Engineer: The target is an archaeal PIN domain-containing protein: MIVIDASSIAKYILREENWEKVRKYLLDKPYSLTLALAEVSNAIWKHYVLYKAISIEEAKLMYEALKRLEEDVITFEPLENYLWDAMNIAISWGIPIYDALYLAQAKKYGKLLTSDKEQWKIAKKLGIKVEYVE

The starting design is an 89-residue minibinder: MAELNPAEARRFVRRLIRRARRSARGVRRAARALRRAGGRRRARAEPALGLAEAEYQIDLLVIVVAYLTYVAPGEDKEEVFDRVDRALN

Modelled complex:
């Protein structure tokens, strides 16, 4: 089983470079955290409000797509279920709690998918199986 | 995600197929409009095609996941994806 973090979800939703490569992982019904819902929503917001890179119609479609992923594709677990384990990882390895939350979940499910190069490096350093879609 | 009996699963998948057929038609309409567009119309036609394609891709993903979950768990996921994509286009 595999955990998908916000970076790979956002890559798919926003149709960033290589977004098609994320699809095969989505077909396997990956796990993620409720934290990712906020993170991806913020990425949509930035693309509309700050970068002015998408229209309001595109932003609405992307948010609806996120909701459909939540309903039918990705199992989002409450981040607080992993907070104790994540805090131990974060303190032990000197990494931010937000990264450690996905790592804690990935320890349970066996693998992480990320599109964030720094998260990929951290997972490798910790011996957590990780797939990377740049 | 709700558990569905076989009849509920078939109805659910059929609803998803109907939705995807509409969005696939939307892609075809937008593609035709882009091929015919010039000048100012082209600037609008390219984003419209992109939006239609994005909508179709989500509909396609959801069908394939629902099919693999409720109807045929254990089939090859990439083969199912390609088969459904071809059937809708």
């Amino acid at each position: 089983m595999i955990v998908i973090d916000a970076s790979s979800i956002a890559k798919y939703i926003l149709r960033e470079e290589n977004w098609e490569k994320v699809r095969k992982y989505l077909l396997d019904k990956p796990y993620s955290l409720t934290l990712a819902l906020a993170e991806v929503s913020n990425a949509i917001w930035k693309h509309y409000v700050l970068y002015k890179a998408i229209s309001i119609e595109e932003a609405k479609l992307m948010y609806e797509a996120l909701k459909r992923l939540e309903e039918d594709v990705i199992t989002f677990e409450p981040l607080e279920n992993y907070l104790w384990d994540a805090m131990n990882i974060a303190i032990s390895w000197g990494i931010p709690i937000y990264d450690a939350l996905y790592l804690a979940q990935a320890k349970k499910y066996g693998k992480l998918l990320t599109s964030d190069k720094e998260q990929w490096k951290i997972a490798k350093k910790l011996g957590i199986k990780v797939e990377y879609v740049e | 995600m709700a558990e569905l009996n076989p009849a509920e699963a078939r109805r659910f998948v059929r609803r998803l197929i109907r939705r995807a057929r509409r969005s696939a038609r939307g892609v075809r309409r937008a593609a035709r409009a882009l091929r015919r567009a010039g000048g100012r119309r082209r600037a609008r036609a390219e984003p419209a095609l992109g939006l239609a394609e994005a909508e179709y891709q989500i509909d396609l993903l959801v069908i394939v996941v629902a099919y693999l979950t409720y109807v045929a768990p254990g089939e090859d996921k990439e083969e199912v994806f390609d088969r459904v994509d071809r059937a809708l286009n």

Where do they meet?

Analyst: The binder's second helix lies across a mostly helical site, where target Tyr12, Leu26, Leu27, Leu61 and Val73 offer hydrophobic surface among the charged Arg23, Glu58, Arg68 and Asp72. All structures and outcomes here are computed predictions, untested by experiment.

Engineer: In binder helix 2, Glu53 grazes target Arg15, and Leu61 nestles against target Tyr12, Leu26, Leu27 and Val73. Is predicted binding weaker or stronger with p.Glu53Ser and p.Leu61Pro?

Analyst: Far weaker, as modelled, and the variant cannot be placed reliably. Proline probably disrupts the helix, though the two swaps aren't separated.

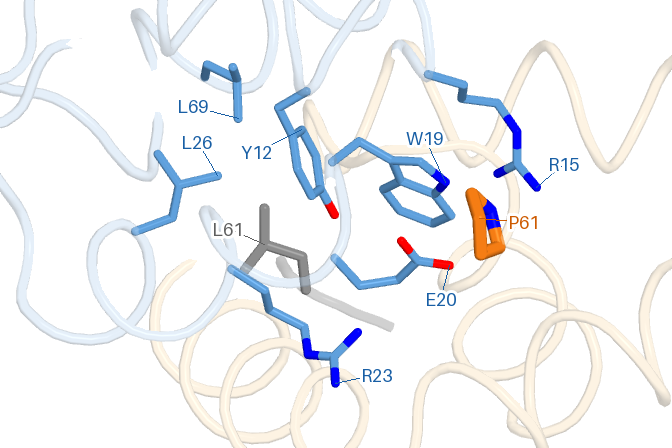
Binder p.Leu61Pro is laid onto the starting pose, old side chain gray and new orange, with target residues including Tyr12 and Leu26 in blue. These views use one predicted model apiece and draw its polar contacts as dashes; only those that persist from model to model count as bonds in the text.

Engineer: Binder Val64 and, in helix 3, Lys77 both touch target Leu27, and the lysine salt-bridges target Asp28. Do p.Val64Trp and p.Lys77Glu give better predicted affinity?

Analyst: No, far poorer predicted affinity, with no dependable binding arrangement. Tryptophan may be too bulky, or glutamate may repel target Asp28.

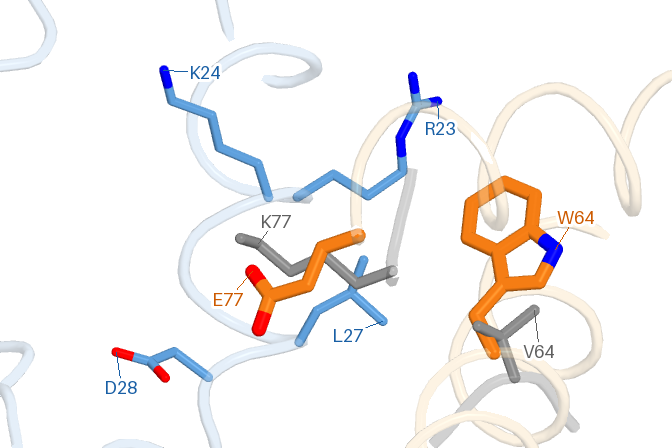
Binder p.Val64Trp and p.Lys77Glu are shown with target Leu27 and Asp28.

Engineer: Binder Leu51 rests on target Glu57, Glu58 and Leu61, while binder Asp59 salt-bridges target Arg68. What do p.Leu51Phe and p.Asp59Leu do to computed affinity?

Analyst: They lower it in the prediction. Phenylalanine loses contact with target Glu57, and leucine cannot pair with target Arg68. That missing bridge is a plausible cause, despite a new one between binder Glu78 and target Arg23.

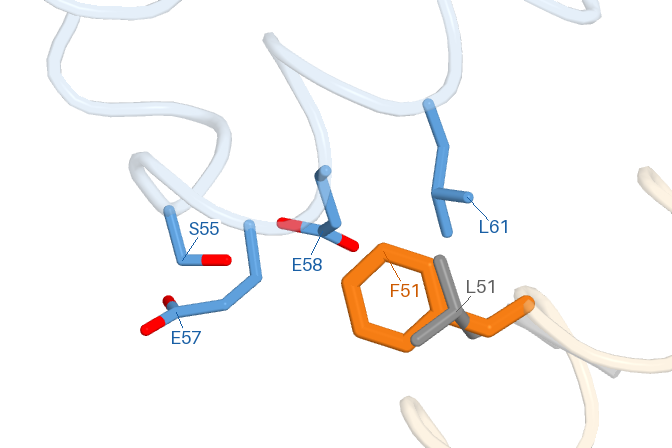
Binder p.Leu51Phe is shown with target Glu57, Glu58 and Leu61.

Engineer: Binder Gln57, in helix 2, leans on target Trp19. Does p.Gln57Glu lose or gain predicted affinity?

Analyst: It shows a large predicted gain and becomes the current lead. Glutamate keeps that contact, packs against and hydrogen-bonds to target Tyr12, and salt-bridges target Arg23. Its size hardly changes, so the negative charge probably makes the difference.

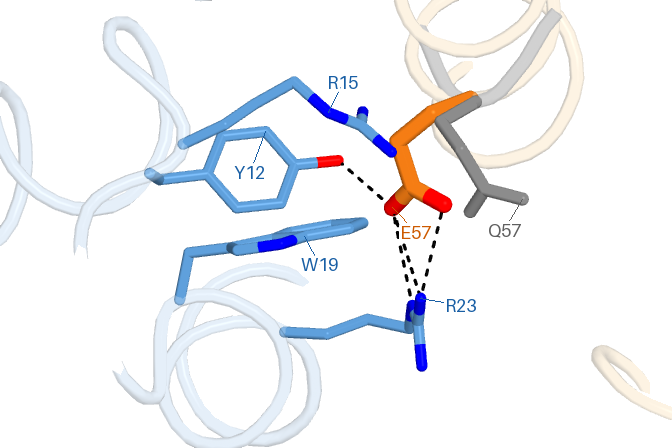
Binder p.Gln57Glu is shown with target Tyr12, Trp19 and Arg23.

Engineer: Binder Arg19, in helix 1, presses against the like-charged target Arg68, and binder Val62 touches target Arg68 and Asp72. Is modelled binding weaker or stronger with p.Arg19Pro and p.Val62Ala?

Analyst: Much weaker, as predicted. Proline has no lasting target contact, and alanine retains only target Asp72. A disturbed helix and thinner packing could outweigh any relief of repulsion.

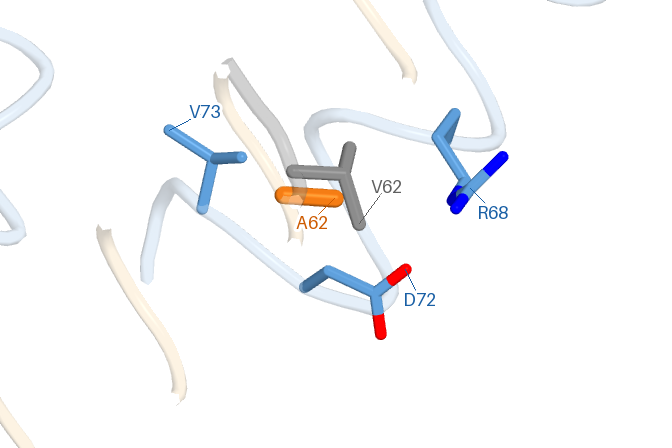
Binder p.Val62Ala is shown with target Arg68, Asp72 and Val73.

Engineer: Binder Glu55 touches target Leu61, and binder Asp59 pairs with target Arg68. Do p.Glu55Tyr and p.Asp59Ser improve on the current lead's predicted affinity?

Analyst: No, predicted affinity is poorer. Tyrosine keeps the leucine contact, but serine scarcely reaches the arginine. A second decline without this salt bridge suggests it matters, although neither variant isolates it.

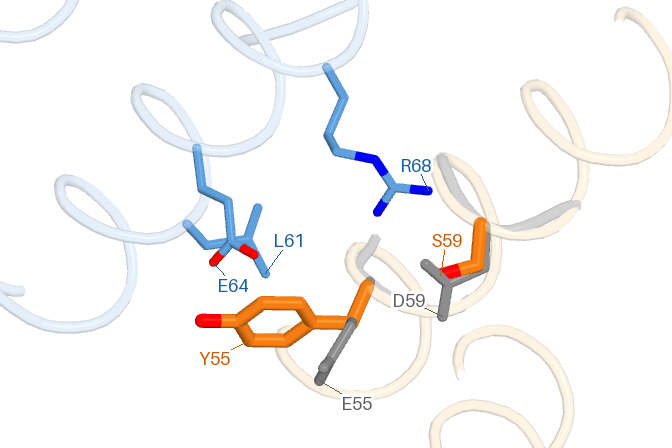
Binder p.Glu55Tyr and p.Asp59Ser are shown with target Leu61, Glu64 and Arg68.

Engineer: Binder Ala31, in helix 1, has no regular target partner, and binder Ala54 touches target Arg15. What do p.Ala31Arg and p.Ala54Tyr do to expected affinity?

Analyst: They raise it in the prediction, and both join the current lead. The arginine also lacks a partner. The tyrosine hydrogen-bonds to the backbone of target Ile13 and packs against target Ile13, Arg15, Leu61, Met62 and Ala65. Its ring plausibly fills space that alanine leaves empty, though either swap could contribute.

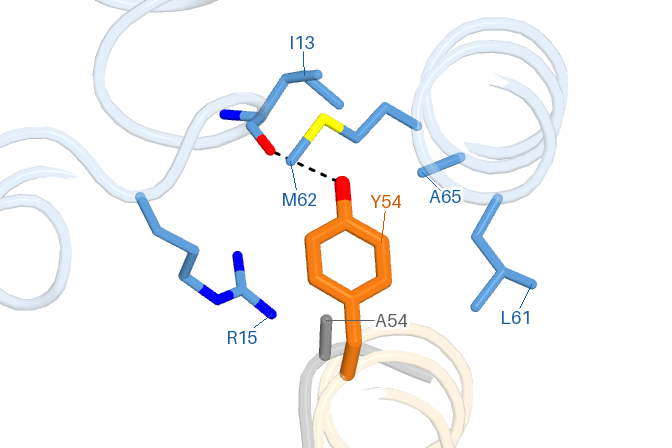
Binder p.Ala54Tyr is shown with target Ile13, Arg15, Leu61, Met62 and Ala65.

Engineer: Binder Gly50, in helix 2, makes no sustained target contact. Does p.Gly50Arg lose or gain modelled affinity?

Analyst: Neither is predicted, so the current lead stays. Arginine only brushes target Glu58, apparently too little to benefit from the opposite charge.

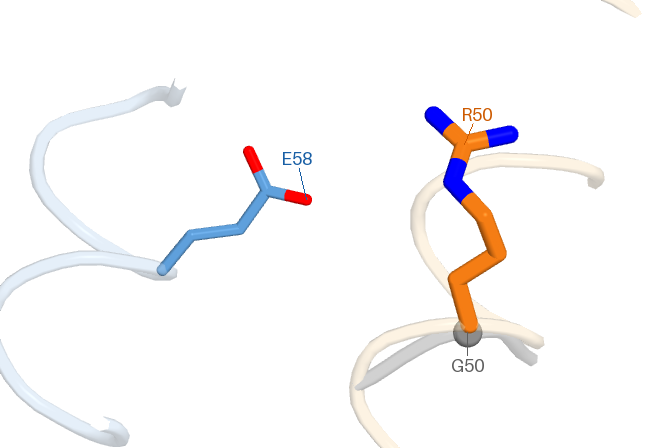
Binder p.Gly50Arg is shown with target Glu58.

Engineer: Binder Leu51 still lies against target Glu57, Glu58 and Leu61. Is computed binding weaker or stronger with p.Leu51His?

Analyst: Neither, as computed, and leucine stays. Histidine hydrogen-bonds to target Glu58 and keeps target Leu61 but loses target Glu57, perhaps an even trade.

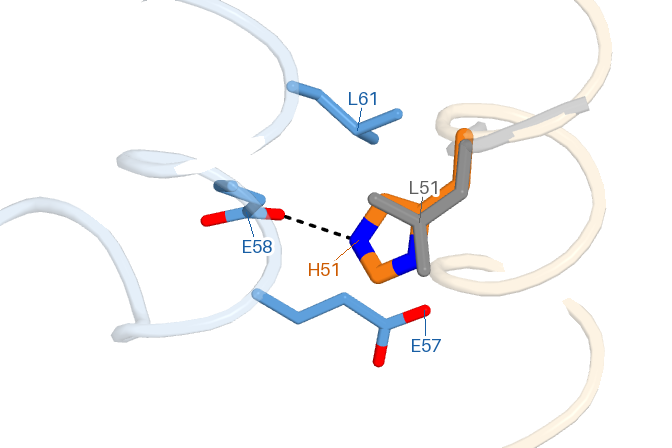
Binder p.Leu51His is shown with target Glu57, Glu58 and Leu61.

Engineer: In the current lead, Pro47, Glu55 and Ile63 of helix 2 lack steady target contacts, while Lys77 touches target Leu27 and bridges to target Asp28. Do p.Pro47Leu, p.Glu55Arg, p.Ile63Tyr and p.Lys77Gly give better predicted affinity?

Analyst: Yes, better predicted affinity, and all four carry forward. Binder Leu47 reaches target Glu58, and binder Arg55 rests on target Leu61. The tyrosine finds no partner, and glycine gives up the bridge. Added packing and removal of a helical proline may help, but no single swap can take the credit.

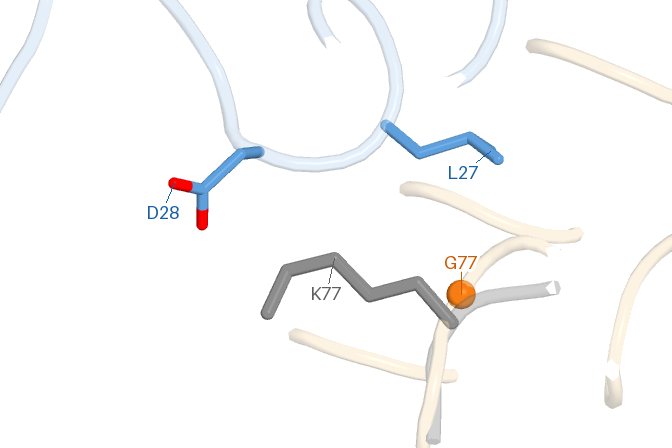
Binder p.Lys77Gly is shown with target Leu27 and Asp28.

Engineer: Binder Leu61 now sits against target Tyr12, Leu26 and Leu27. What does p.Leu61Val do to predicted affinity?

Analyst: Nothing meaningful; predicted affinity holds steady, and leucine stays. Valine touches target Arg23 and Leu27, so a smaller hydrophobic side chain seems adequate.

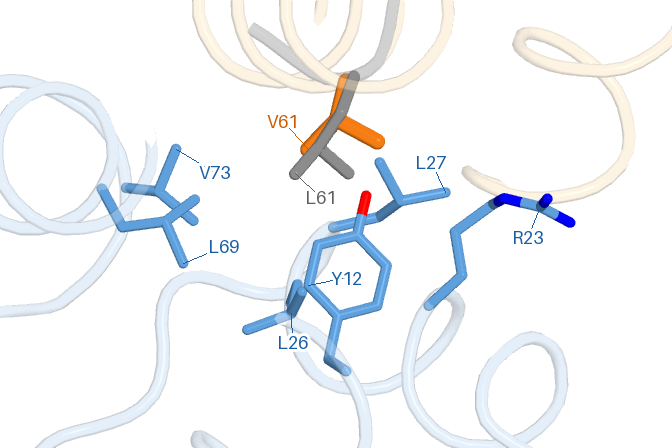
Binder p.Leu61Val is shown with target Tyr12, Arg23, Leu26 and Leu27.

Engineer: Binder Met1, in a loop, touches target Asp72, and binder Arg55 touches target Leu61. Binder Glu57 engages target Tyr12, Trp19 and Arg23, and binder Val62 meets target Arg68 and Asp72. Does combining p.Met1Arg, p.Arg55Gln, p.Glu57Gln and p.Val62Trp lose or gain computed affinity?

Analyst: It loses computed affinity. Target Asp72 gains a salt bridge from the arginine and a hydrogen bond from the tryptophan. However, binder Gln55 hardly reaches target Leu61, and binder Gln57 keeps only target Trp19. Undoing the favorable glutamate swap is a likely cost.

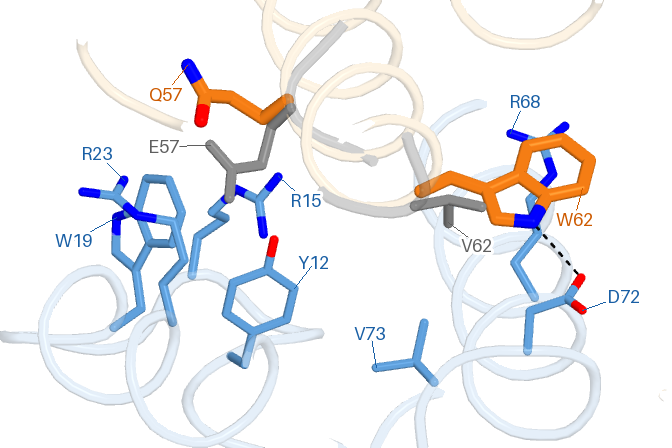
Binder p.Glu57Gln and p.Val62Trp are shown with target Tyr12, Trp19, Arg23, Arg68 and Asp72.

Engineer: Binder Arg55 rests on target Leu61, and binder Val65 on target Leu27, Lys29 and Val73. Is predicted binding weaker or stronger with p.Arg55Trp and p.Val65Asp?

Analyst: Weaker, as modelled. Tryptophan touches target Leu61 and Glu64. Aspartate trades valine's packing for a salt bridge and a backbone hydrogen bond with target Lys29. Putting a charge beside hydrophobic surface may cost more than those bonds return.

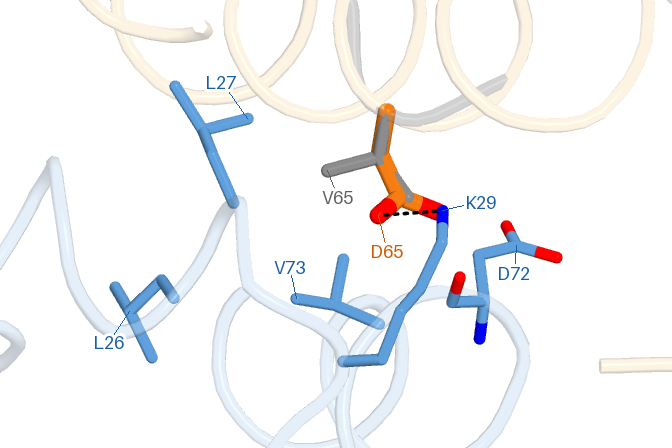
Binder p.Val65Asp is shown with target Leu27, Lys29 and Val73.

Engineer: Binder Leu61 contacts target Tyr12, Leu26 and Leu27, and binder Glu78, in helix 3, contacts target Lys24. Do p.Leu61Phe and p.Glu78Asp give better expected affinity?

Analyst: No, poorer expected affinity. Phenylalanine meets target Arg23, Leu26, Leu27 and Val73, while aspartate just skims target Leu27. Binder Glu57 loses its hold on target Tyr12, and binder Phe81 leaves target Leu27, suggesting that the new ring crowds its neighbors.

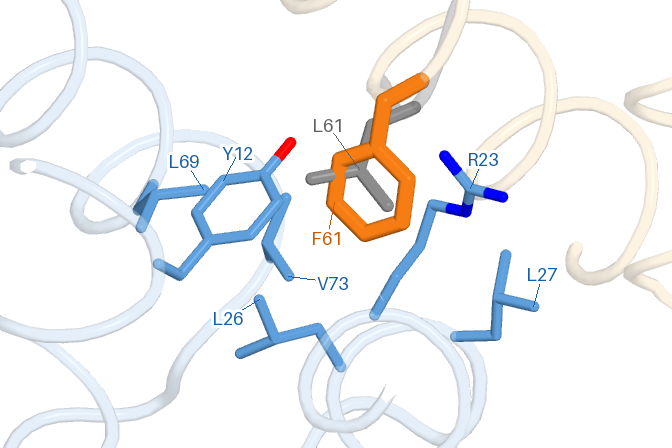
Binder p.Leu61Phe is shown with target Tyr12, Arg23, Leu26, Leu27 and Val73.

Engineer: Binder Ile58 lies against target Tyr12, Ala65 and Arg68, and binder Glu78 against target Lys24. Does p.Ile58Val with p.Glu78Asn lose or gain predicted affinity?

Analyst: Neither gain nor loss is predicted, so neither swap is kept. Valine loses only target Tyr12, and asparagine still touches the lysine, apparently preserving enough packing.

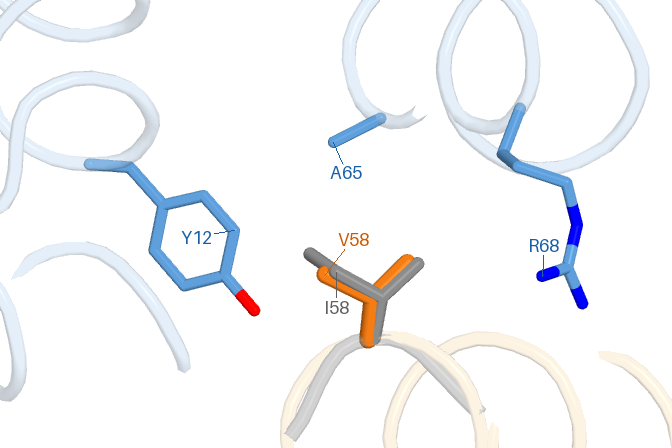
Binder p.Ile58Val is shown with target Tyr12, Ala65 and Arg68.

Engineer: Binder Phe81, in helix 3, covers target Arg23 and Leu27. Is modelled binding weaker or stronger with p.Phe81Leu?

Analyst: Neither, as modelled, and the current lead stands. Leucine reaches the same residues, so an aromatic ring seems unnecessary.

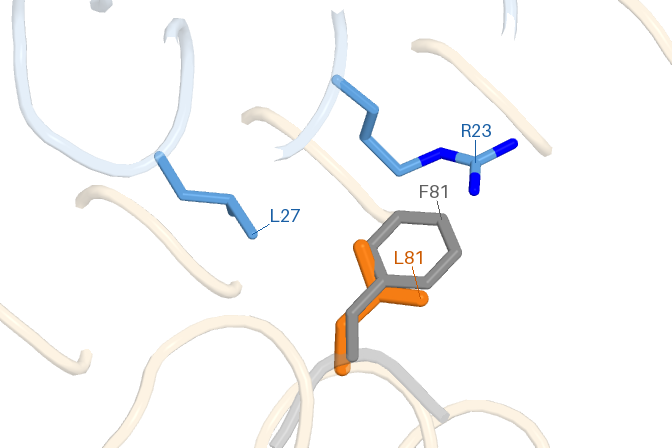
Binder p.Phe81Leu is shown with target Arg23 and Leu27.

Engineer: Binder Glu57 engages target Tyr12, Trp19 and Arg23. Binder Val64 touches target Leu27, binder Glu78 target Lys24, and binder Phe81 target Arg23 and Leu27. What do p.Glu57Tyr, p.Val64Ala, p.Glu78Asp and p.Phe81Tyr do to computed affinity?

Analyst: Computed affinity holds steady, and none is kept. Binder Tyr57 merely grazes target Tyr12 and Arg15, alanine barely reaches target Leu27, and binder Tyr81 keeps the old ring's contacts. Binder Asp78 and Asp82 now salt-bridge target Arg23, which may compensate for losing the glutamate's bridge.

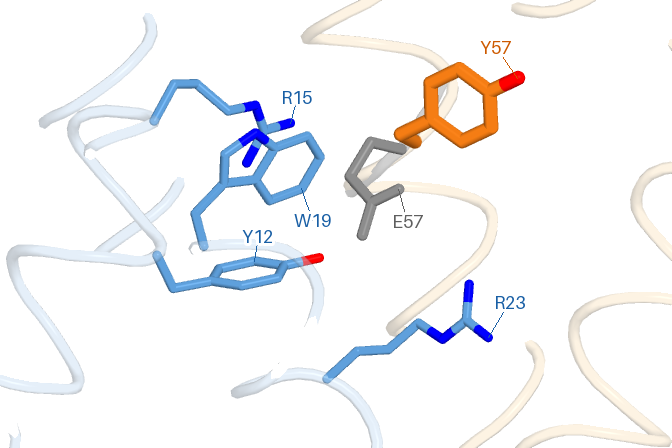
Binder p.Glu57Tyr is shown with target Tyr12, Arg15, Trp19 and Arg23.

Engineer: Which design ranks highest overall?

Analyst: The one carrying p.Ala31Arg, p.Pro47Leu, p.Ala54Tyr, p.Glu55Arg, p.Gln57Glu, p.Ile63Tyr and p.Lys77Gly. Its interface is confidently modelled, and its predicted binding is far better than the starting design's. Its sequence is: MAELNPAEARRFVRRLIRRARRSARGVRRARRALRRAGGRRRARAELALGLAEYRYEIDLLVYVVAYLTYVAPGEDGEEVFDRVDRALN

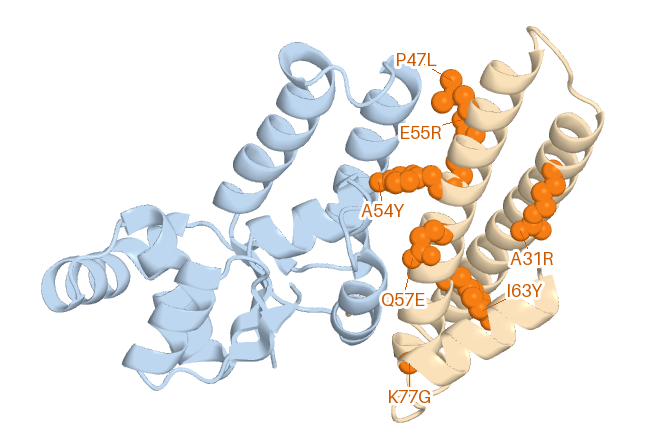
The whole complex shows the target in pale blue and the binder in pale orange, with side chains that differ from the start as orange spheres.

Engineer: What does this target want from a binder?

Analyst: The predictions favor an acidic partner for target Arg23. Binder Glu57, which also hydrogen-bonds to target Tyr12, has the clearest support, though acids in helix 3 may substitute. Combined swaps also point to binder Tyr54 filling the space beside target Ile13 and Met62, and binder Asp59 pairing with target Arg68.

Around those anchors, they favor medium-sized hydrophobic side chains at binder positions 58, 61, 62 and 65. The binder tolerates valine at 58 or 61, histidine at 51 and leucine at 81.

The warnings all come from combined swaps, so they are less certain. In the binder, the predictions argue against proline within the helices, large rings at 61 or 64, alanine at 62, and acids at 65 or 77. Extra polar bonds alone don't ensure better predicted affinity when they come at the expense of existing anchors or packing.